The target was an 8-oxo-dGTP diphosphatase from Lachnospiraceae, a type of enzyme that clears oxidized guanine nucleotides. Its binding site combined helices near the C-terminus with neighbouring strands and loops, mixing hydrophobic and charged side chains.

Target sequence: MYVNEMTELMNICMIYDNHGNVLLQNRRKKNWAGVAFPGGHVEKGEALVPSVIREIKEETGLDIREVKLCGVKEWFRDGVRCMVFFYKTSCFSGTLQSSEEGEVFWAPIDKISEYPLAKDFEKNLELFHSEEISELFYEAGEKHILKKY

Starting nanobody: QVQLQESGGGLVQAGGSLRLSCAASGRTSSIAGMGWFRQAPGKEREFVAAIVRIFDFTKYVDSVKGRFTISRDNSKNTVYLEMNSLKPEDTAVYYCGAATLYSGTGLNPGAYAYWGQGTQVTVSS

All structures and outcomes were computed, so statements about binding describe predicted interfaces that no experiment has checked.

Initially, the binder's CDR2 residues I54, F55 and F57 covered a surface including target M14, Y16, H19, G20, I109 and F128. Binder S29 in CDR1, R53 in CDR2 and Y102 in CDR3 converged on target H129. Each step mutated the running best binder, and its mutations were carried forward only if the prediction improved.

## Step 1: F57→I/L101→F

F57 rested against target H19 and G20, while L101 in CDR3 grazed target E122. The mutant was less likely to bind, by the model. F101 packed against E122, but I57 kept only G20, suggesting that reaching H19 required an aromatic ring.

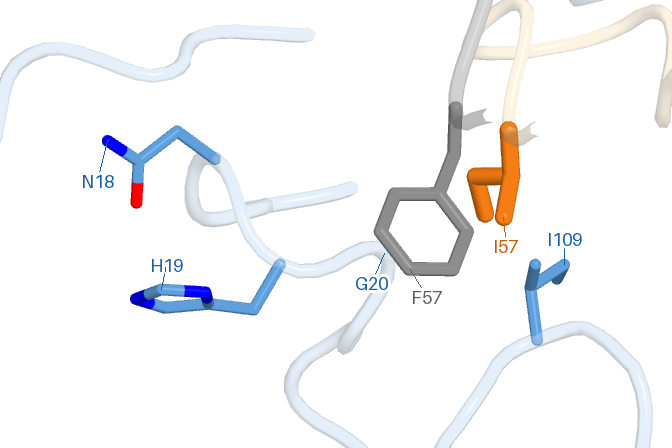
F57→I beside target N18, H19, G20 and I109, with the old side chain gray, the new orange and target residues blue. Only one of the repeated predictions is pictured each time, with dashes for its possible hydrogen bonds; the text follows the consensus of the predictions, so the two can differ.

## Step 2: F55→L/N108→R

F55 lay against target Y16, G20, V22 and I109, whereas N108 in CDR3 had no stable partner. The modelled likelihood of binding hardly moved. Leucine kept those contacts and added target M14, and R108 remained unengaged. Position 55 apparently did not need a ring.

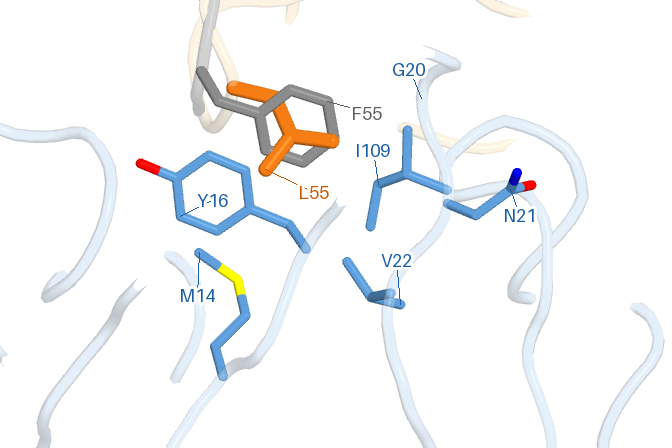
F55→L among target M14, Y16, G20, V22 and I109.

## Step 3: K59→D/Y102→L

K59 in CDR2 formed a salt bridge with target D110. Y102 touched target I109, L125 and H129, hydrogen-bonding to the last. The model judged this variant far less likely to bind and could not place it reliably. Charge repulsion near D110, loss of the tyrosine, or both may have been responsible.

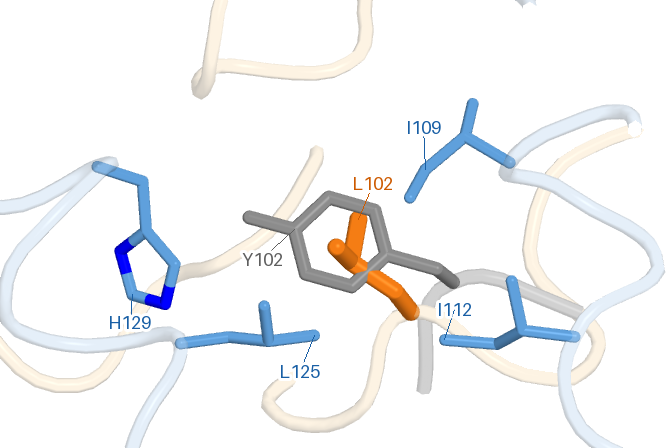
Y102→L with target I109, I112, L125 and H129.

## Step 4: S29→H/I31→Y/I54→M/F55→E

S29 hydrogen-bonded to target E126 and H129, and I31 brushed H129. I54 covered target M14, F128 and H129, while F55 filled the adjoining patch. Predicted binding became far less likely. H29 lost the serine's bonds, Y31 stayed peripheral and M54 retained hydrophobic packing. E55 reached target Y16 and K88, but its new polar bonds may have been poor compensation for leaving I109.

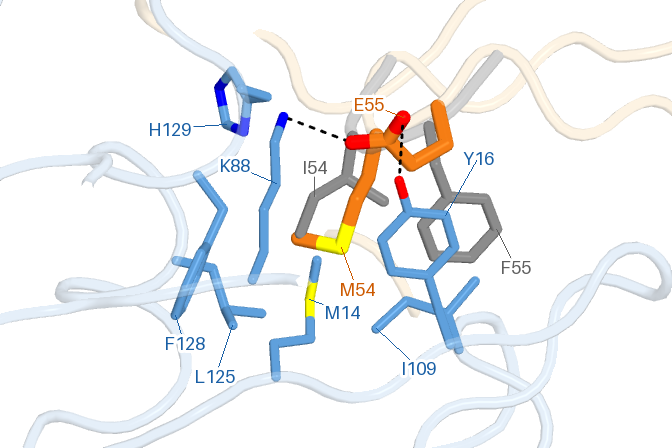
I54→M/F55→E with target M14, Y16, K88, I109 and F128.

## Step 5: F55→L/Y102→R

These mutations replaced the two binder rings touching target I109. By the model, the result was less likely to bind. L55 packed much as before, but R102 found no lasting contact, and binder S103 lost its bonds to target S113. Since leucine had been tolerated in step 2, replacing the tyrosine was the likelier cause.

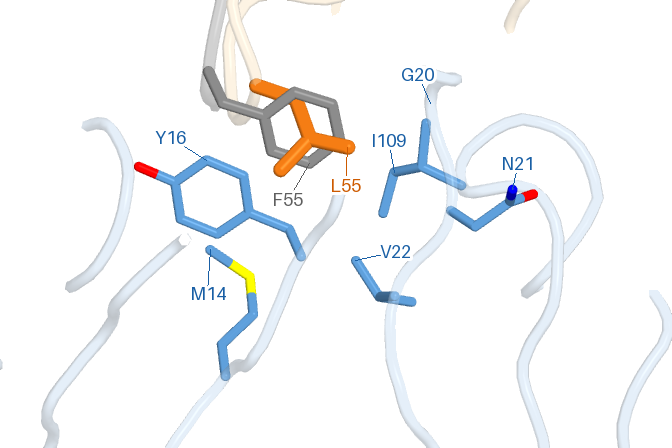
F55→L beside target M14, Y16, G20 and I109.

## Step 6: V52→I/I54→A

In CDR2, V52 only just reached target I109, and I54 sat against target M14, F128 and H129. This design was more likely to bind, by the model, and became the running best. The longer I52 packed against I109, while A54 kept M14 and F128 and gained a backbone hydrogen bond to target K88. Redistributing bulk may have let the loop settle closer, although neither mutation was tested alone.

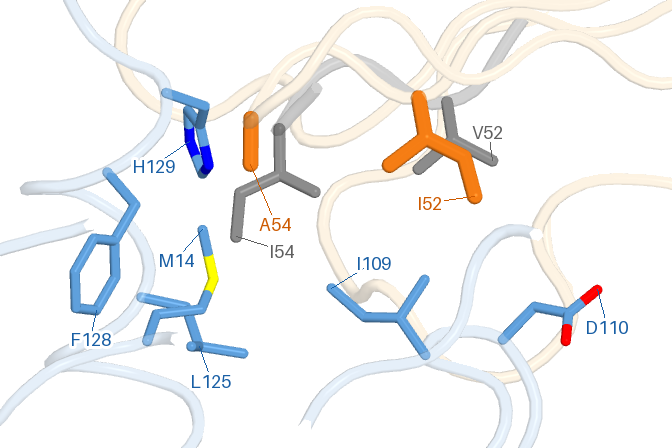
V52→I/I54→A with target M14, I109, F128 and H129.

## Step 7: S29→A/Y102→R/S103→G

All three original residues made hydrogen bonds: S29 to target E126 and H129, Y102 to H129, and S103 to target I112 and S113. The computed likelihood of binding fell sharply. A29 and R102 merely skimmed the surface, and G103 had no stable partner. Losing polar anchors in both CDR1 and CDR3 probably accounted for the fall.

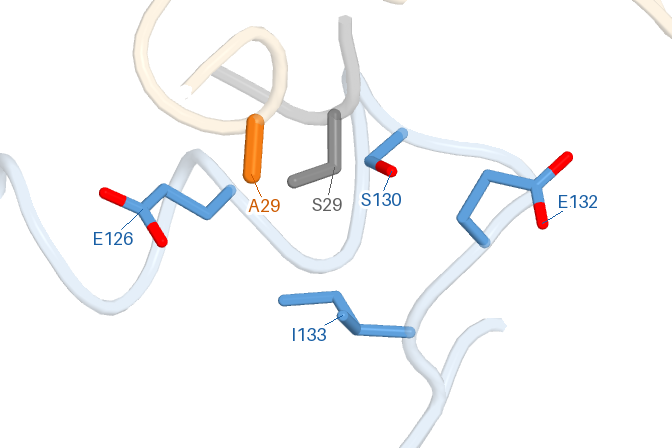
S29→A near target E126, S130, E132 and I133.

## Step 8: S30→H/A32→Q/A54→H/G104→Y

S30 and A32 in CDR1 lightly touched target H129, while the backbones of A54 and G104 bonded to target K88 and D110, respectively. Binding was far less likely in the model, which found no reliable arrangement. Enlarging four small residues so near the target plausibly crowded the interface.

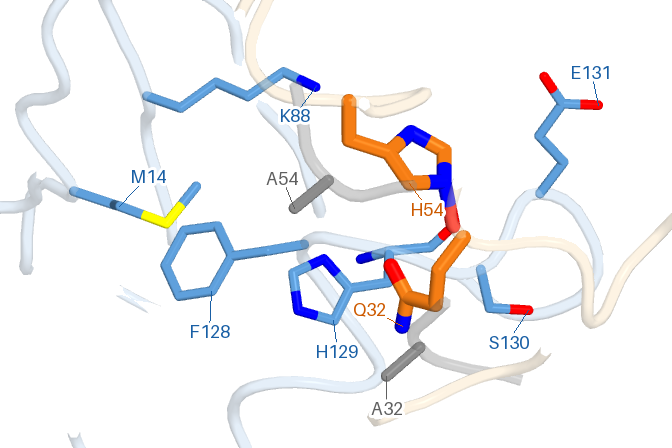
A32→Q/A54→H with target M14, K88, F128 and H129.

## Step 9: F55→I/T105→E/G106→S

F55 covered target M14, Y16, G20, V22 and I109. In CDR3, T105 grazed target D110 and G106 was unengaged. The model found the variant more likely to bind, making it the running best. I55 held the patch except V22, E105 formed a salt bridge with target K111, and S106 bonded to D110 through both backbone and side chain. These gains may have outweighed the loss of binder S103's bonds to target S113.

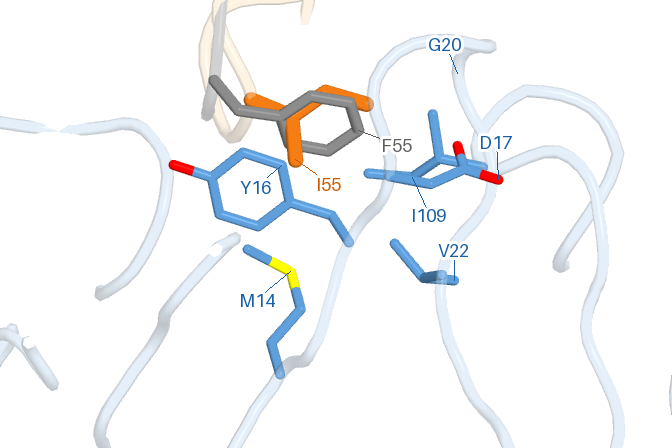
F55→I among target M14, Y16, G20, V22 and I109.

## Step 10: A54→P/L101→R

A54 bonded to target K88 and touched target F128 and H129, while L101 skimmed target E122. The design was about as likely to bind, by the model, and was not kept. Proline packed more widely and R101 stayed marginal. Lost hydrogen bonds, both to K88 and from binder T28 and S29, perhaps offset the added packing.

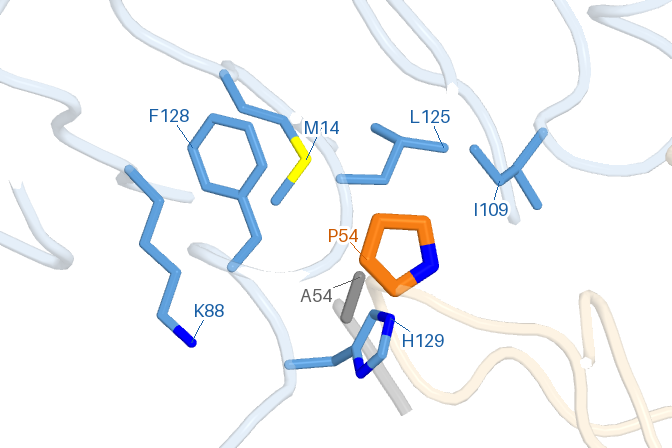
A54→P with target M14, K88, I109, L125, F128 and H129.

## Step 11: I31→L/G33→A/A54→V/F57→L

In CDR1, I31 brushed target H129 and G33 had no partner. A54 bonded to target K88, and F57 spanned target N18, H19 and G20. Together the mutations made predicted binding less likely. L31 gained a backbone bond to H129 and A33 stayed unengaged, but V54 lost K88 and L57 retained only G20. As in step 1, removing the ring probably contributed.

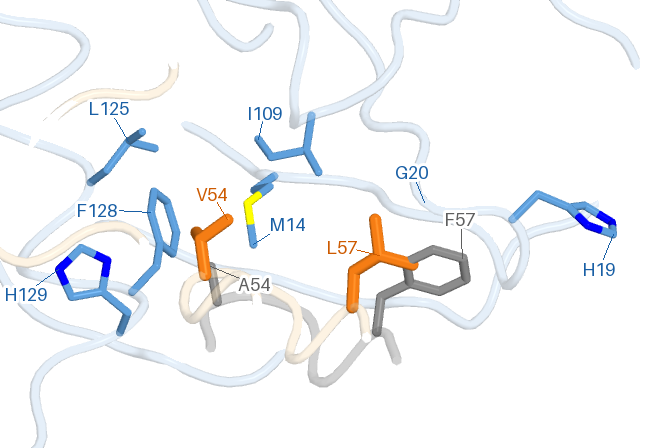
A54→V/F57→L beside target M14, H19, G20, I109 and F128.

## Step 12: I31→S/A32→T/R53→S/E105→A

I31 and A32 bordered target H129, while R53 packed against it and bonded to its backbone. E105 paired with target K111. The model rated this combination much less likely to bind. S31 and T32 remained peripheral, but S53 disengaged and A105 could form no salt bridge, making those two truncations the likelier causes.

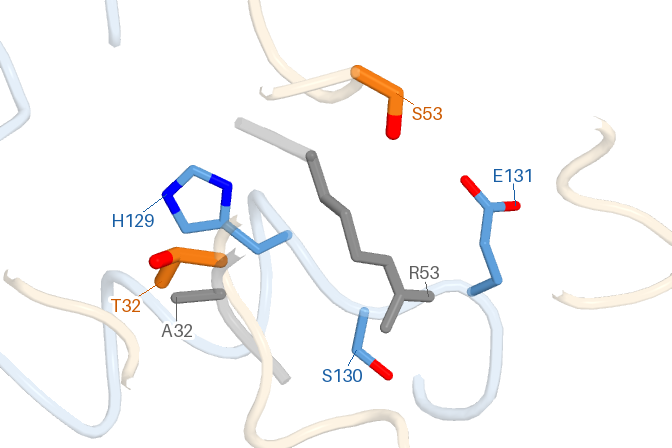
A32→T/R53→S near target H129, S130 and E131.

## Step 13: A54→T/Y102→I/S103→Q/S106→Y

A54, Y102 and S106 hydrogen-bonded to target K88, H129 and D110, respectively, and S103 grazed target S113. The mutant came out less likely to bind in the model. All those bonds disappeared, although T54 made its own to H129, and Q103 stayed marginal. I102 preserved much of the tyrosine's packing, suggesting that packing alone could not replace the polar contacts.

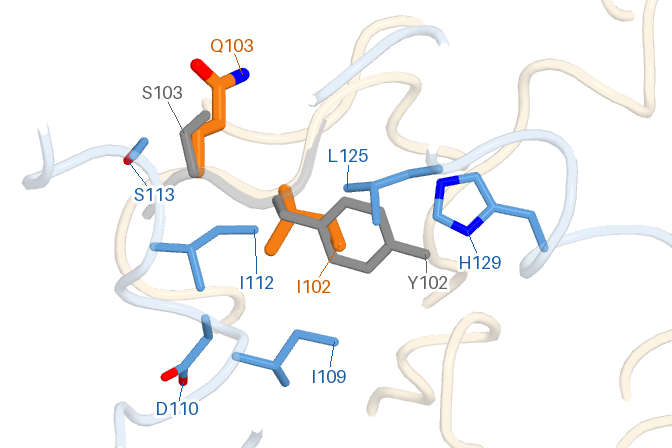
Y102→I/S103→Q with target I109, D110, I112, S113 and H129.

## Step 14: F57→N/S106→N

F57 lay along the target's N18–G20 loop, and S106 bonded to target D110. With asparagine at both positions, modelled binding was less likely. N57 reached only G20, and N106 scarcely met D110. Asparagine seemed too small and polar to replace the ring, yet unable to reproduce the serine's bonding geometry.

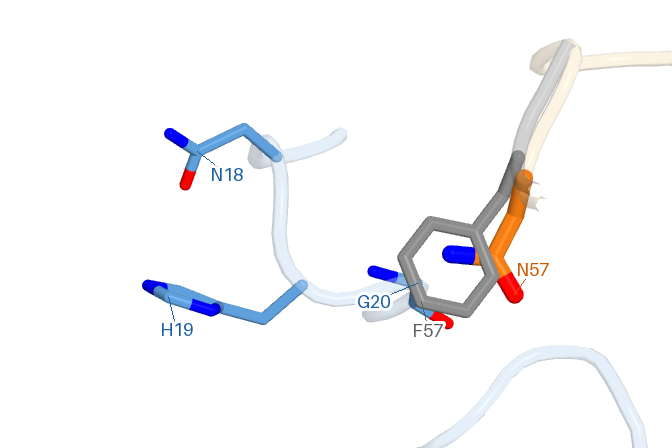
F57→N beside target N18, H19 and G20.

## Step 15: M34→V/F57→Y/A99→R/L107→S

F57 contacted target N18, H19 and G20, whereas M34 in CDR1 and A99 and L107 in CDR3 had no stable target partners. The model made this variant more likely to bind, and it became the running best. Y57 kept H19 and G20, R99 bonded to the backbone of target D110, and V34 and S107 remained unengaged. Binder framework residue R72 also gained a salt bridge to target E131. The added polar contacts probably helped, but no single mutation could be credited.

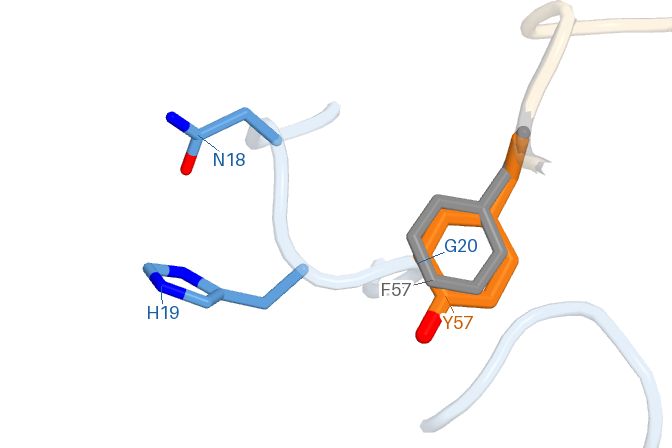
F57→Y with target N18, H19 and G20.

## Step 16: A54→V/S106→T

A54 bonded to target K88 and touched target F128 and H129, while S106 held target D110. The predicted chance of binding dropped steeply. V54 exchanged K88 and H129 for target M14 and I109. T106 kept only its side-chain bond, and binder R99 released D110. Both replacements branch at the β-carbon, which may have displaced closely fitted loops.

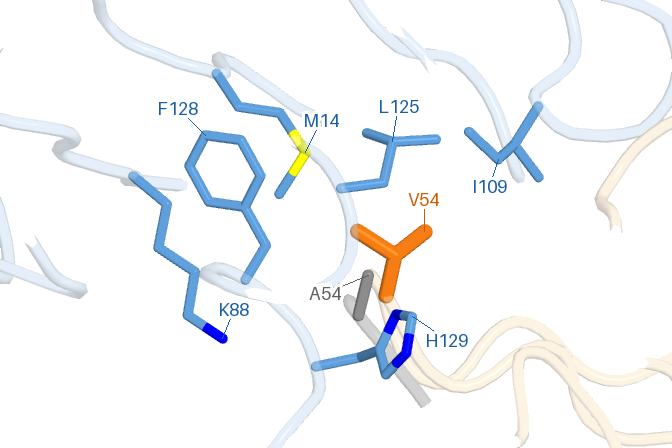
A54→V among target M14, K88, I109, F128 and H129.

## Step 17: R27→E/A32→L

In CDR1, R27 lay near the similarly charged target K148, and A32 rested against target H129. Binding was neither clearly more nor less likely by the model, so the running best stood. E27 had no stable contact and L32 still touched H129, suggesting that the charge repulsion had mattered little.

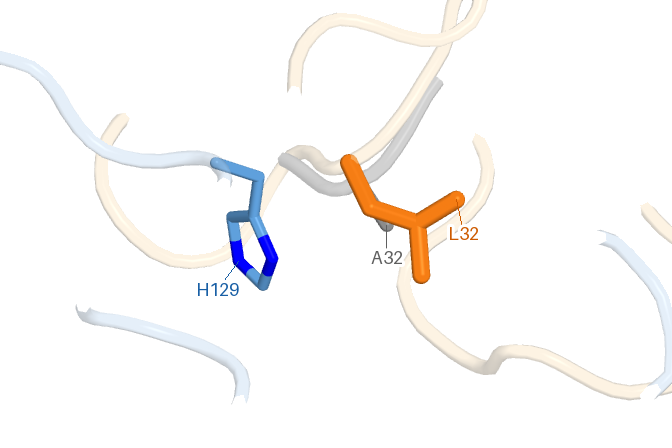
A32→L beside target H129.

## The final design and the target's preferences

The design from step 15 was the best overall and, by the model, far more likely to bind than the starting nanobody, with a confidently predicted interface. It carried M34→V/V52→I/I54→A/F55→I/F57→Y/A99→R/T105→E/G106→S/L107→S.

Final nanobody: QVQLQESGGGLVQAGGSLRLSCAASGRTSSIAGVGWFRQAPGKEREFVAAIIRAIDYTKYVDSVKGRFTISRDNSKNTVYLEMNSLKPEDTAVYYCGARTLYSGESSNPGAYAYWGQGTQVTVSS

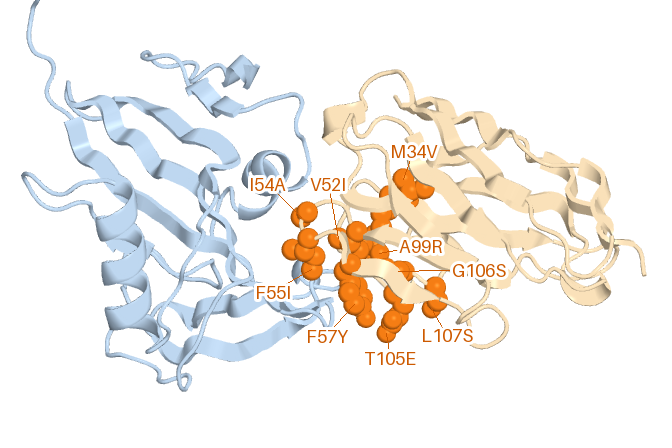
The final complex, with the target pale blue, the binder pale orange and side chains differing from the start as orange spheres.

Because mutations always came in groups, the preference at each position remained an inference. In CDR2, the predictions favored a close hydrophobic fit: isoleucine at 52 against target I109, alanine at 54 beside target F128, and isoleucine, leucine or phenylalanine at 55 against target M14 and Y16. An aromatic ring at binder position 57 maintained contact with target H19.

Around that core, they favored keeping binder S29, R53 and Y102 gathered on target H129, with the tyrosine supplying both packing and a hydrogen bond. The better designs added polar CDR3 contacts, with R99 and S106 bonding to target D110 and E105 pairing with target K111.

The predictions disfavored designs that replaced binder S29, R53 or Y102, removed the ring at 57, put an acidic residue at 55 or enlarged S106. At position 54, where compact proline was tolerated, they pointed away from bulky or β-branched side chains.